Editing a nanobody against a DUF2203 protein

A lysine on a strand of the target, the DUF2203 domain-containing protein from an Acidobacteriota bacterium, offers a binder a positive charge, a long hydrocarbon stem and a backbone to pair with. Nearby helices and loops complete the site. The binder is a 112-residue nanobody. All structures and binding outcomes here are computed predictions, not measurements.

Target sequence: MADSAAADKKRFTYDEAVRLLPEVRRITDAAYRAVDSASAEASTTEQAQAQVEALVTRWAQDVMALGLEVKGLWLVDFDSGSGYYCWQYPEEGLQFFHTYEEGFRGRTRIH

Starting nanobody: EVQLVESGGGLVQAGGSLRLSCVASGITFGLVEMAWYRQPPGNERDWVATIVDGITSYADSVKGRFTVSRDNAKNTLYLQMNSLEPEDTATYYCWDYWDSIWGQGTLVTVSS

Predicted structure:
């Protein structure tokens, strides 16, 4: 993020990110299931699209409120100060890292 | 295999406008982050603008003058550049978070 006018950008140690991950997973799992239900219950395609868009936006806002970066649908990055710990729902743990110059396919497993 | 191809660069006078395009050849997810960067002659590559899920952000130096947008039906990322200044002279690159790849770039030259 290069815009300094926004809310404070948070940085995480690995341990801090691991401790927060259960909450991120809970929020994301709830949003994922809400999107699935909204699609099944909608009476029109327009209604389904509007509900899904609202749910995804709320999910993104909730994740960003924890100081995290949304990199795509169900994709969350934790800024470490030297790169990102990278998590994609429904991965069980915080298992991947990539540099600021890399993206999803450039991530490597943390051991 | 996915490739990114930038176009729309050229020579323009200060105060002018250009619209850059970046076309993905292959499959690119529409909600995944894409970005524009630029490399001025003899300098490092600098971030310009980012779009993810309709959310945009801009470097301070281009805010208010440049607009990033995406047409998912055409797998195309755009950069509308207005009120161009000589300092905007650079090779402009697009970047795709999912595939972690860069395009080959398109040159923009802004003359005084």
């Amino acid at each position: 993020m290069a815009d300094s006018a926004a809310a404070d950008k948070k940085r995480f140690t690995y341990d801090e990110a691991v401790r927060l991950l259960p909450e991120v997973r809970r929020i994301t799992d709830a949003a994922y299931r809400a999107v699935d239900s909204a699609s099944a219950e909608a009476s029109t395609t327009e209604q389904a699209q509007a509900q899904v868009e609202a749910l995804v936006t709320r999910w993104a806002q909730d994740v960003m409120a924890l100081g995290l970066e949304v990199k795509g649908l169900w994709l969350v990055d934790f800024d470490s100060g030297s790169g990102y710990y990278c998590w994609q729902y429904p991965e069980e743990g915080l298992q991947f890292f990539h540099t600021y110059e890399e993206g999803f396919r450039g991530r490597t497993r943390i051991h | 295999e996915v490739q990114l191809v930038e176009s729309g660069g050229g020579l323009v006078q200060a105060g002018g406008s250009l619209r850059l395009s970046c076309v993905a050849s292959g499959i690119t997810f529409g909600l995944v982050e894409m970005a524009w960067y630029r490399q001025p002659p003899g300098n490092e590559r600098d971030w310009v603008a980012t779009i993810v899920d309709g959310i945009t952000s801009y470097a301070d130096s281009v805010k208010g003058r440049f607009t990033v947008s995406r047409d998912n039906a055409k797998n195309t990322l755009y950069l509308q550049m207005n009120s161009l200044e000589p300092e905007d002279t650079a090779t402009y690159y697009c970047w795709d978070y999912w595939d972690s790849i860069w395009g080959q770039g398109t040159l923009v030259t802004v003359s005084s």

Numbering is sequential along each chain, not by an antibody scheme. The starting design, which touches the target with all three binding loops (CDR1 to CDR3), is the first lead.

Trial 1. Binding to the target after Leu31 to Ile and Tyr97 to Val is predicted to be reduced. In the current lead, CDR1's Leu31 rests on target Leu73. CDR3's Tyr97 lies against target Lys71, His98, Gly103 and Phe104, hydrogen-bonds to Asp77 and His98, and pairs its backbone with that of Phe104. The variant has no reliable pose, and the edits' effects cannot be separated here. Neither is kept.

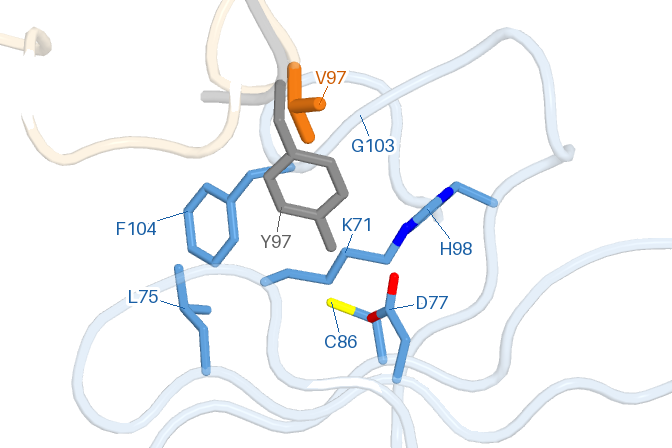
Tyr97 to Val, overlaid on the lead's pose, with the old side chain gray, the new one orange, and target residues including Lys71, Asp77 and His98 blue. Only one of the repeated predictions is pictured each time, with dashes for its possible hydrogen bonds; the text follows the consensus of the predictions, so the two can differ.

Trial 2. Changing Asp53 to Tyr and Tyr97 to Ser hurts predicted binding. Asp53, in CDR2, only grazes target Val56, and the variant cannot be placed with confidence. Serine plausibly leaves the space of the Tyr97 ring empty, though either edit could contribute. Both are dropped.

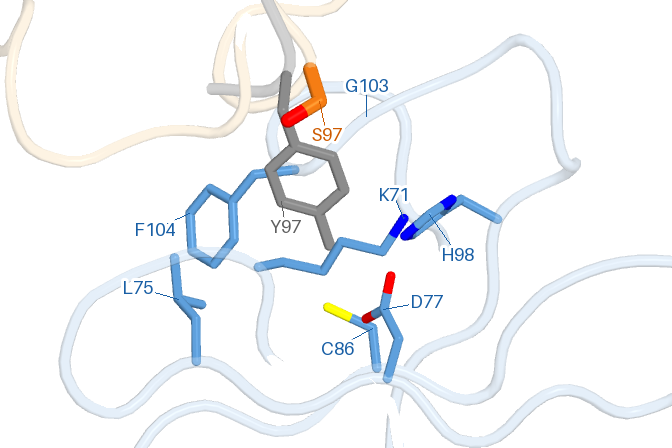
Tyr97 to Ser, overlaid on the lead's pose near target Asp77, His98 and Phe104.

Trial 3. With Tyr58 to Asn in place, the binder appears to match the current lead in predicted binding. Neither side chain at this CDR2 position keeps a lasting contact with the target, which probably explains the tolerance. Tyr58 stays.

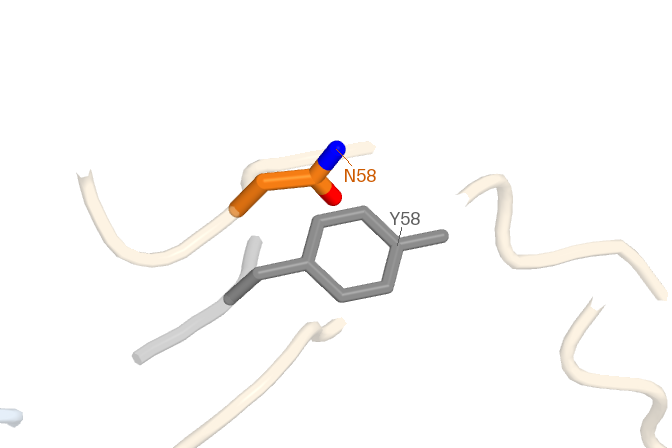
Tyr58 to Asn, with no target residue near enough to draw.

Trial 4. Tyr97 to Asn makes the binder inferior to the current lead in modelled binding. No dependable pose emerges, but this edit stands alone, so the loss belongs to position 97. Asparagine can form hydrogen bonds, yet likely lacks both the reach to target Asp77 and His98 and the ring's packing surface. The edit is discarded.

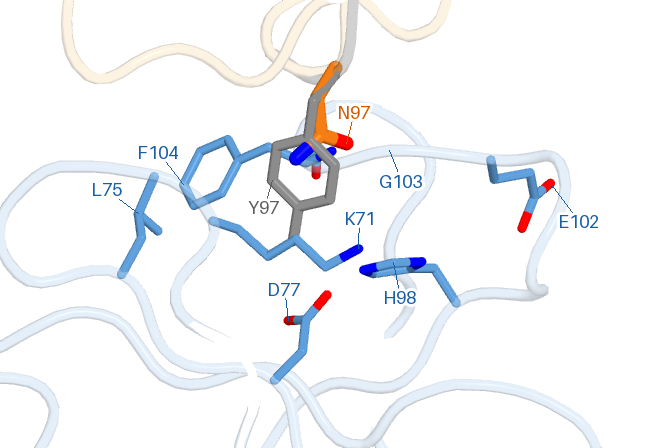
Tyr97 to Asn, overlaid on the lead's pose near target Lys71, Asp77 and His98.

Trial 5. Computed binding under Tyr97 to Val is impaired. This edit from trial 1 is therefore harmful even without its partner. The pose is again uncertain, but the result suggests that a small hydrophobic group cannot replace a ring tipped with a hydroxyl. Tyr97 remains.

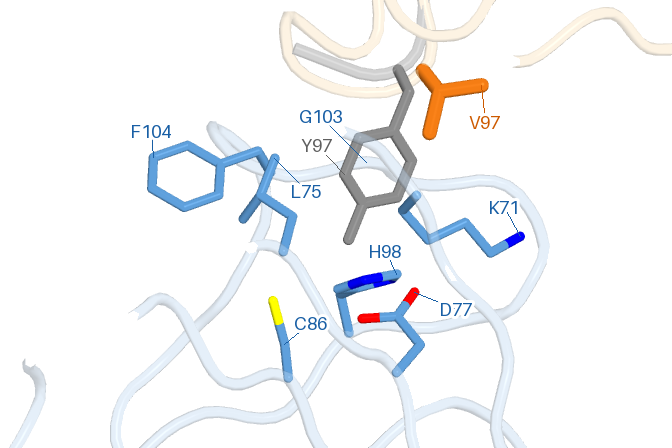
Tyr97 to Val, overlaid on the lead's pose near target Leu75, Asp77 and Phe104.

Trial 6. After Glu33 to Asp and Ala59 to Phe, binding is expected to be reduced. CDR1's Glu33 holds target Lys71 through a backbone hydrogen bond, packing and a salt bridge, while CDR2's Ala59 has no steady contact. Aspartate keeps the charge but may be too short, or the bulky phenylalanine may disturb CDR2. Without a trustworthy pose, the cause stays open. Neither edit is kept.

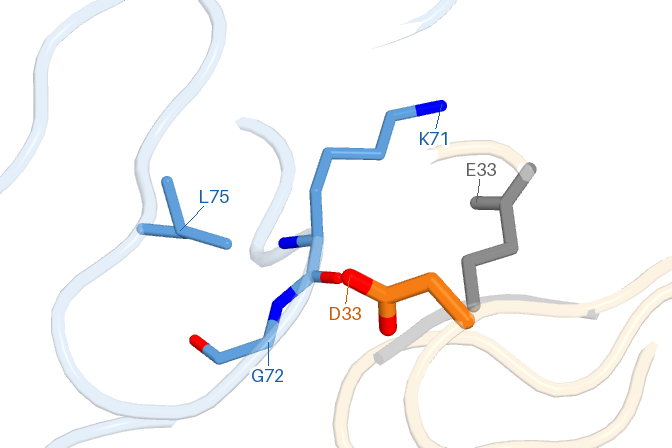
Glu33 to Asp, overlaid on the lead's pose near target Lys71, Gly72 and Leu75.

Trial 7. Changing Glu33 to Leu and Gly54 to Phe helps predicted binding. Leu33 gives up the salt bridge but retains the packing and backbone bond with target Lys71. In CDR2, where glycine makes no lasting contact, Phe54 lies against Glu53 and Val56 of a target helix. The pose shifts: binder Leu31 gains a backbone bond with target Leu73, and binder Val52 and Asp53 meet target Gly72 and Leu73 respectively, while CDR3 loses contacts with target Leu75 and Gly103. Covering the helix plausibly outweighs the losses, but neither edit is isolated. Both enter the current lead.

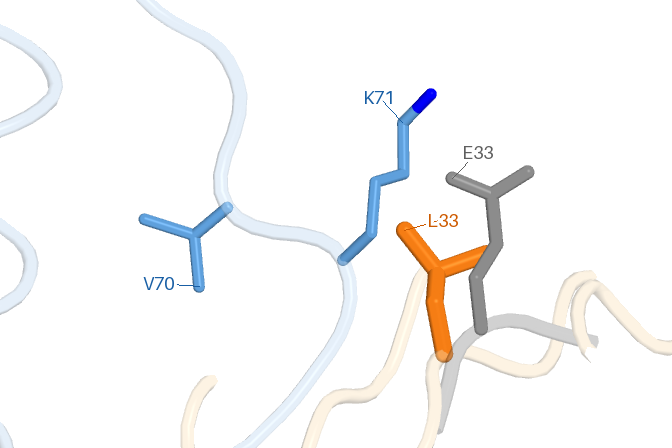
Glu33 to Leu beside target Val70 and Lys71.

Trial 8. With Leu31 to Phe and Tyr97 to Leu in place, the binder is predicted to underperform the current lead by a wide margin. In the lead, Leu31 bonds to the backbone of target Leu73, and Tyr97 to target Asp77 and His98. The variant has no reliable pose. Leucine cannot supply tyrosine's side-chain hydrogen bonds, and phenylalanine might also crowd CDR1. Both edits are dropped.

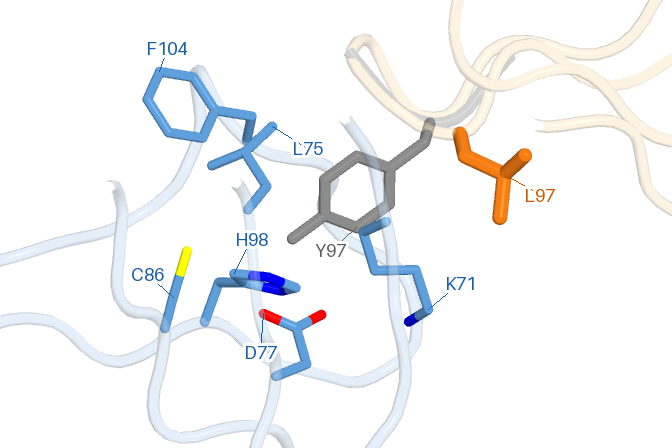
Tyr97 to Leu, overlaid on the lead's pose near target Asp77, His98 and Phe104.

Trial 9. Leu33 to Glu and Trp98 to Met make the binder superior to the current lead in modelled binding. Glu33 restores the salt bridge to target Lys71. In CDR3, Met98 keeps tryptophan's packing and backbone bonds with target Phe104 and Arg105, and neighbouring Tyr97 gains contact with target Leu75. The recovered charge pair, the more flexible methionine or both may be responsible. Both are carried forward alongside Phe54.

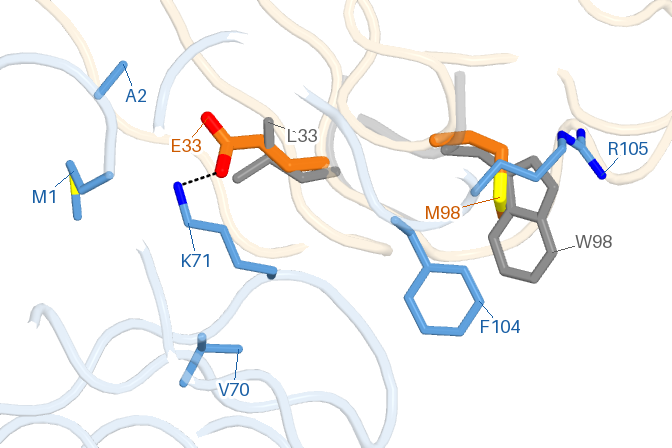
Trp98 to Met and Leu33 to Glu, with target Lys71, Phe104 and Arg105.

Trial 10. Computed binding under Asp53 to Leu is greatly improved. Aspartate merely brushes target Val56 and Leu73, whereas leucine nestles among target Val56, Trp59, Val70, Gly72 and Leu73. This pocket is hydrophobic, so it likely welcomes a nonpolar side chain where burying a charge would be costly. Nearby, binder Val52 trades target Gly72 for Val70, and binder Ile55 reaches target Thr57. Leu53 joins the current lead.

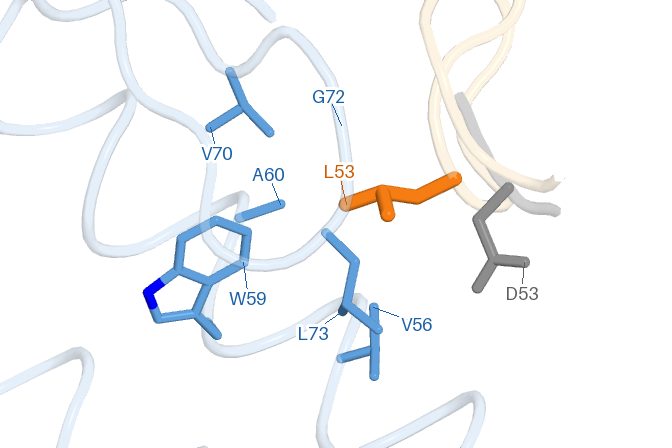
Asp53 to Leu among target Val56, Trp59, Val70 and Leu73.

Trial 11. After Met98 to Leu, binding is expected to be about unchanged. Leucine keeps the same packing and backbone bonds with target Phe104 and Arg105, suggesting that the exact hydrophobic shape matters little here. Binder Phe29 and Gly30 gain contacts while Leu31 and Ile55 lose some, with no clear net effect. Met98 stays.

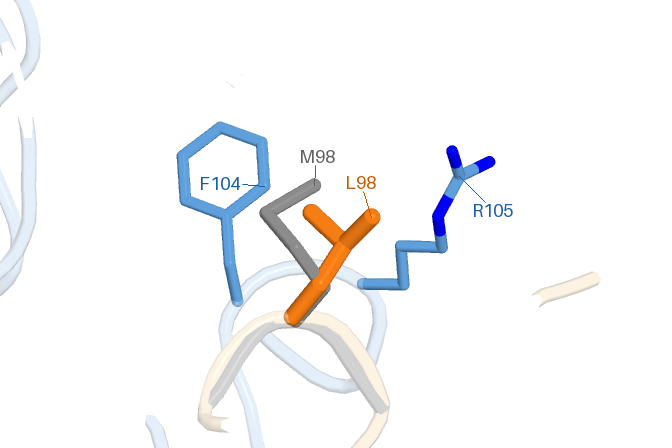
Met98 to Leu beside target Phe104 and Arg105.

Trial 12. The Tyr97 to Leu change severely hurts predicted binding. Leucine still touches target Lys71 and keeps the backbone bond with Phe104. However, it loses the hydrogen bonds to target Asp77 and His98, along with packing against those residues and Phe104. Binder Ile55 also leaves target Thr57. Backbone pairing seems insufficient without the ring and its hydroxyl, and the edit is discarded.

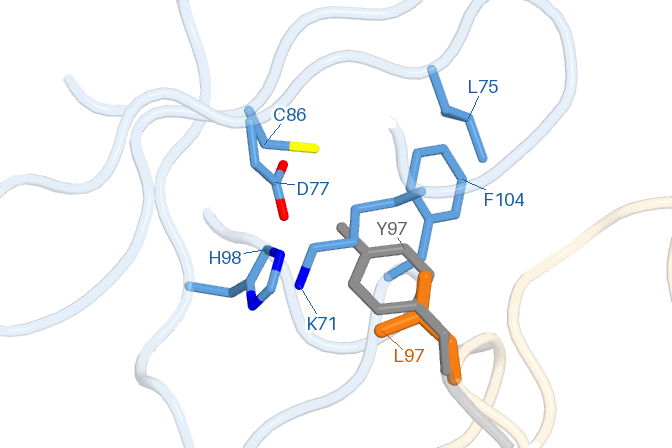
Tyr97 to Leu among target Lys71, Asp77, His98 and Phe104.

Trial 13. With Val32 to Ala and Ile55 to Met in place, the binder is predicted to outbind the current lead. CDR1 position 32 only skims target Lys71 and Gly72, before and after. In CDR2, Met55 exchanges isoleucine's contact with target Thr57 for Ala60 and Met64, a nonpolar patch that may suit its longer chain. Binder Trp95 gains target Glu102 and Gly103, and Tyr97 also meets that glycine, while binder Leu31, Met98 and Asp99 give up contacts. The benefit cannot be assigned to either edit alone, and both are kept.

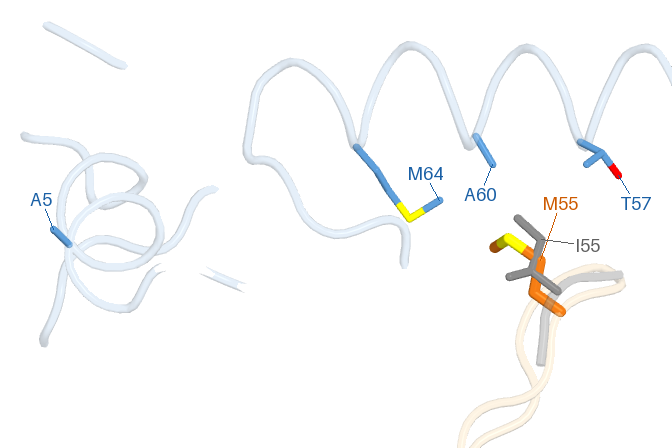
Ile55 to Met near target Thr57, Ala60 and Met64.

Trial 14. Trp95 to Leu makes the binder far inferior to the current lead in modelled binding. This CDR3 tryptophan covers target loop residues Glu102 and Gly103, whereas leucine finds no steady contact. Binder Tyr97 also loses its packing with target Leu75 and Gly103 and its backbone bond with Phe104, and gains at binder Leu31 and Met98 do not compensate. The broad ring probably both covers the loop and helps seat CDR3. Trp95 remains.

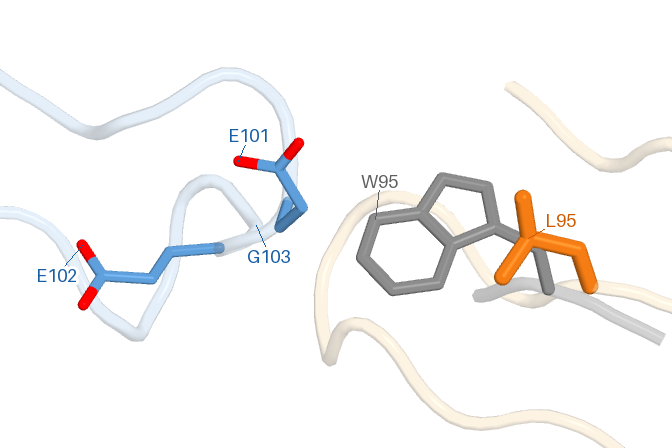
Trp95 to Leu beside target Glu101, Glu102 and Gly103.

Trial 15. Computed binding under Ala32 to Asn and Val52 to Asp is greatly impaired. In the current lead, Ala32 hardly meets the target, while Val52 sits against target Val70 and Lys71. Burying a carboxylate there could be costly despite the nearby lysine, but the pose is uncertain and Asn32 may contribute. Neither edit is kept.

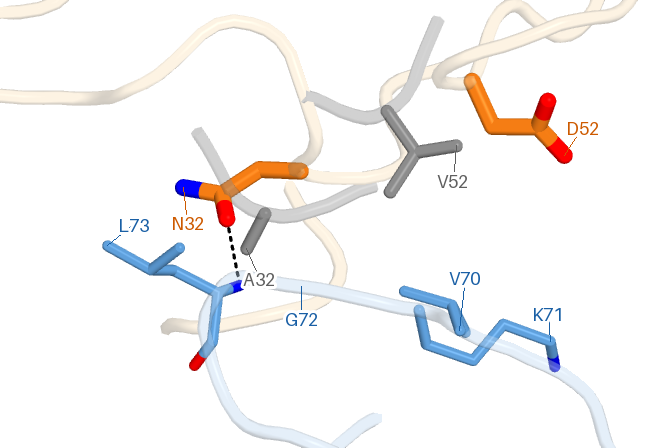
Ala32 to Asn and Val52 to Asp, with target Val70, Lys71, Gly72 and Leu73.

Trial 16. After Tyr97 to Gln and Ser100 to Trp, binding is expected to be sharply reduced. Of tyrosine's contacts, glutamine retains only the packing against target Lys71. In CDR3, Ser100 touches target Gly103 and hydrogen-bonds to its backbone, whereas Trp100 lies on target Tyr100, Glu101 and Glu102. Binder Trp95 loses its hold on that loop, although Leu31 and Met98 gain contacts. Losing Tyr97 is a likely cause, but the added bulk may also matter. Both edits are dropped.

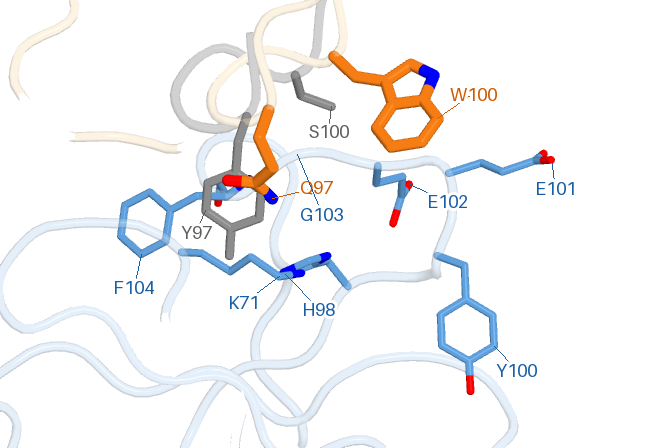
Tyr97 to Gln and Ser100 to Trp, with target Lys71, His98, Tyr100 and Glu102.

The best design is the lead from trial 13, with far better predicted binding than the start and a confidently modelled interface. It carries Val32 to Ala, Asp53 to Leu, Gly54 to Phe, Ile55 to Met and Trp98 to Met.

Final sequence: EVQLVESGGGLVQAGGSLRLSCVASGITFGLAEMAWYRQPPGNERDWVATIVLFMTSYADSVKGRFTVSRDNAKNTLYLQMNSLEPEDTATYYCWDYMDSIWGQGTLVTVSS

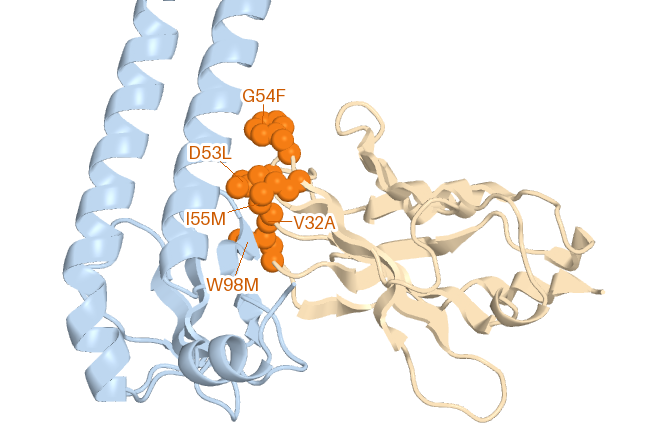
The final complex, with the target pale blue, the binder pale orange, and side chains that differ from the start as orange spheres.

The predictions favor a hydrophobic CDR2 against the target's helix and adjoining strand. The clearest gain is binder Leu53, in the pocket lined by target Val56, Trp59, Val70 and Leu73. Binder Val52, Phe54 and Met55 extend that surface, though each is tested only alongside another edit. Binder Glu33 packs against target Lys71 and pairs with its backbone. Their salt bridge is absent from the final model and may be dispensable.

In CDR3, the predictions favor Tyr97, hydrogen-bonded to target Asp77 and His98, and Trp95 over target Glu102 and Gly103, with the small binder Ser100 alongside. Binder position 98 pairs with the backbone of target Arg105 and accepts methionine or leucine. They disfavor replacing Tyr97 with aliphatic or smaller polar residues, shrinking Trp95 to leucine, and placing aspartate at binder position 53 or, less certainly, 52.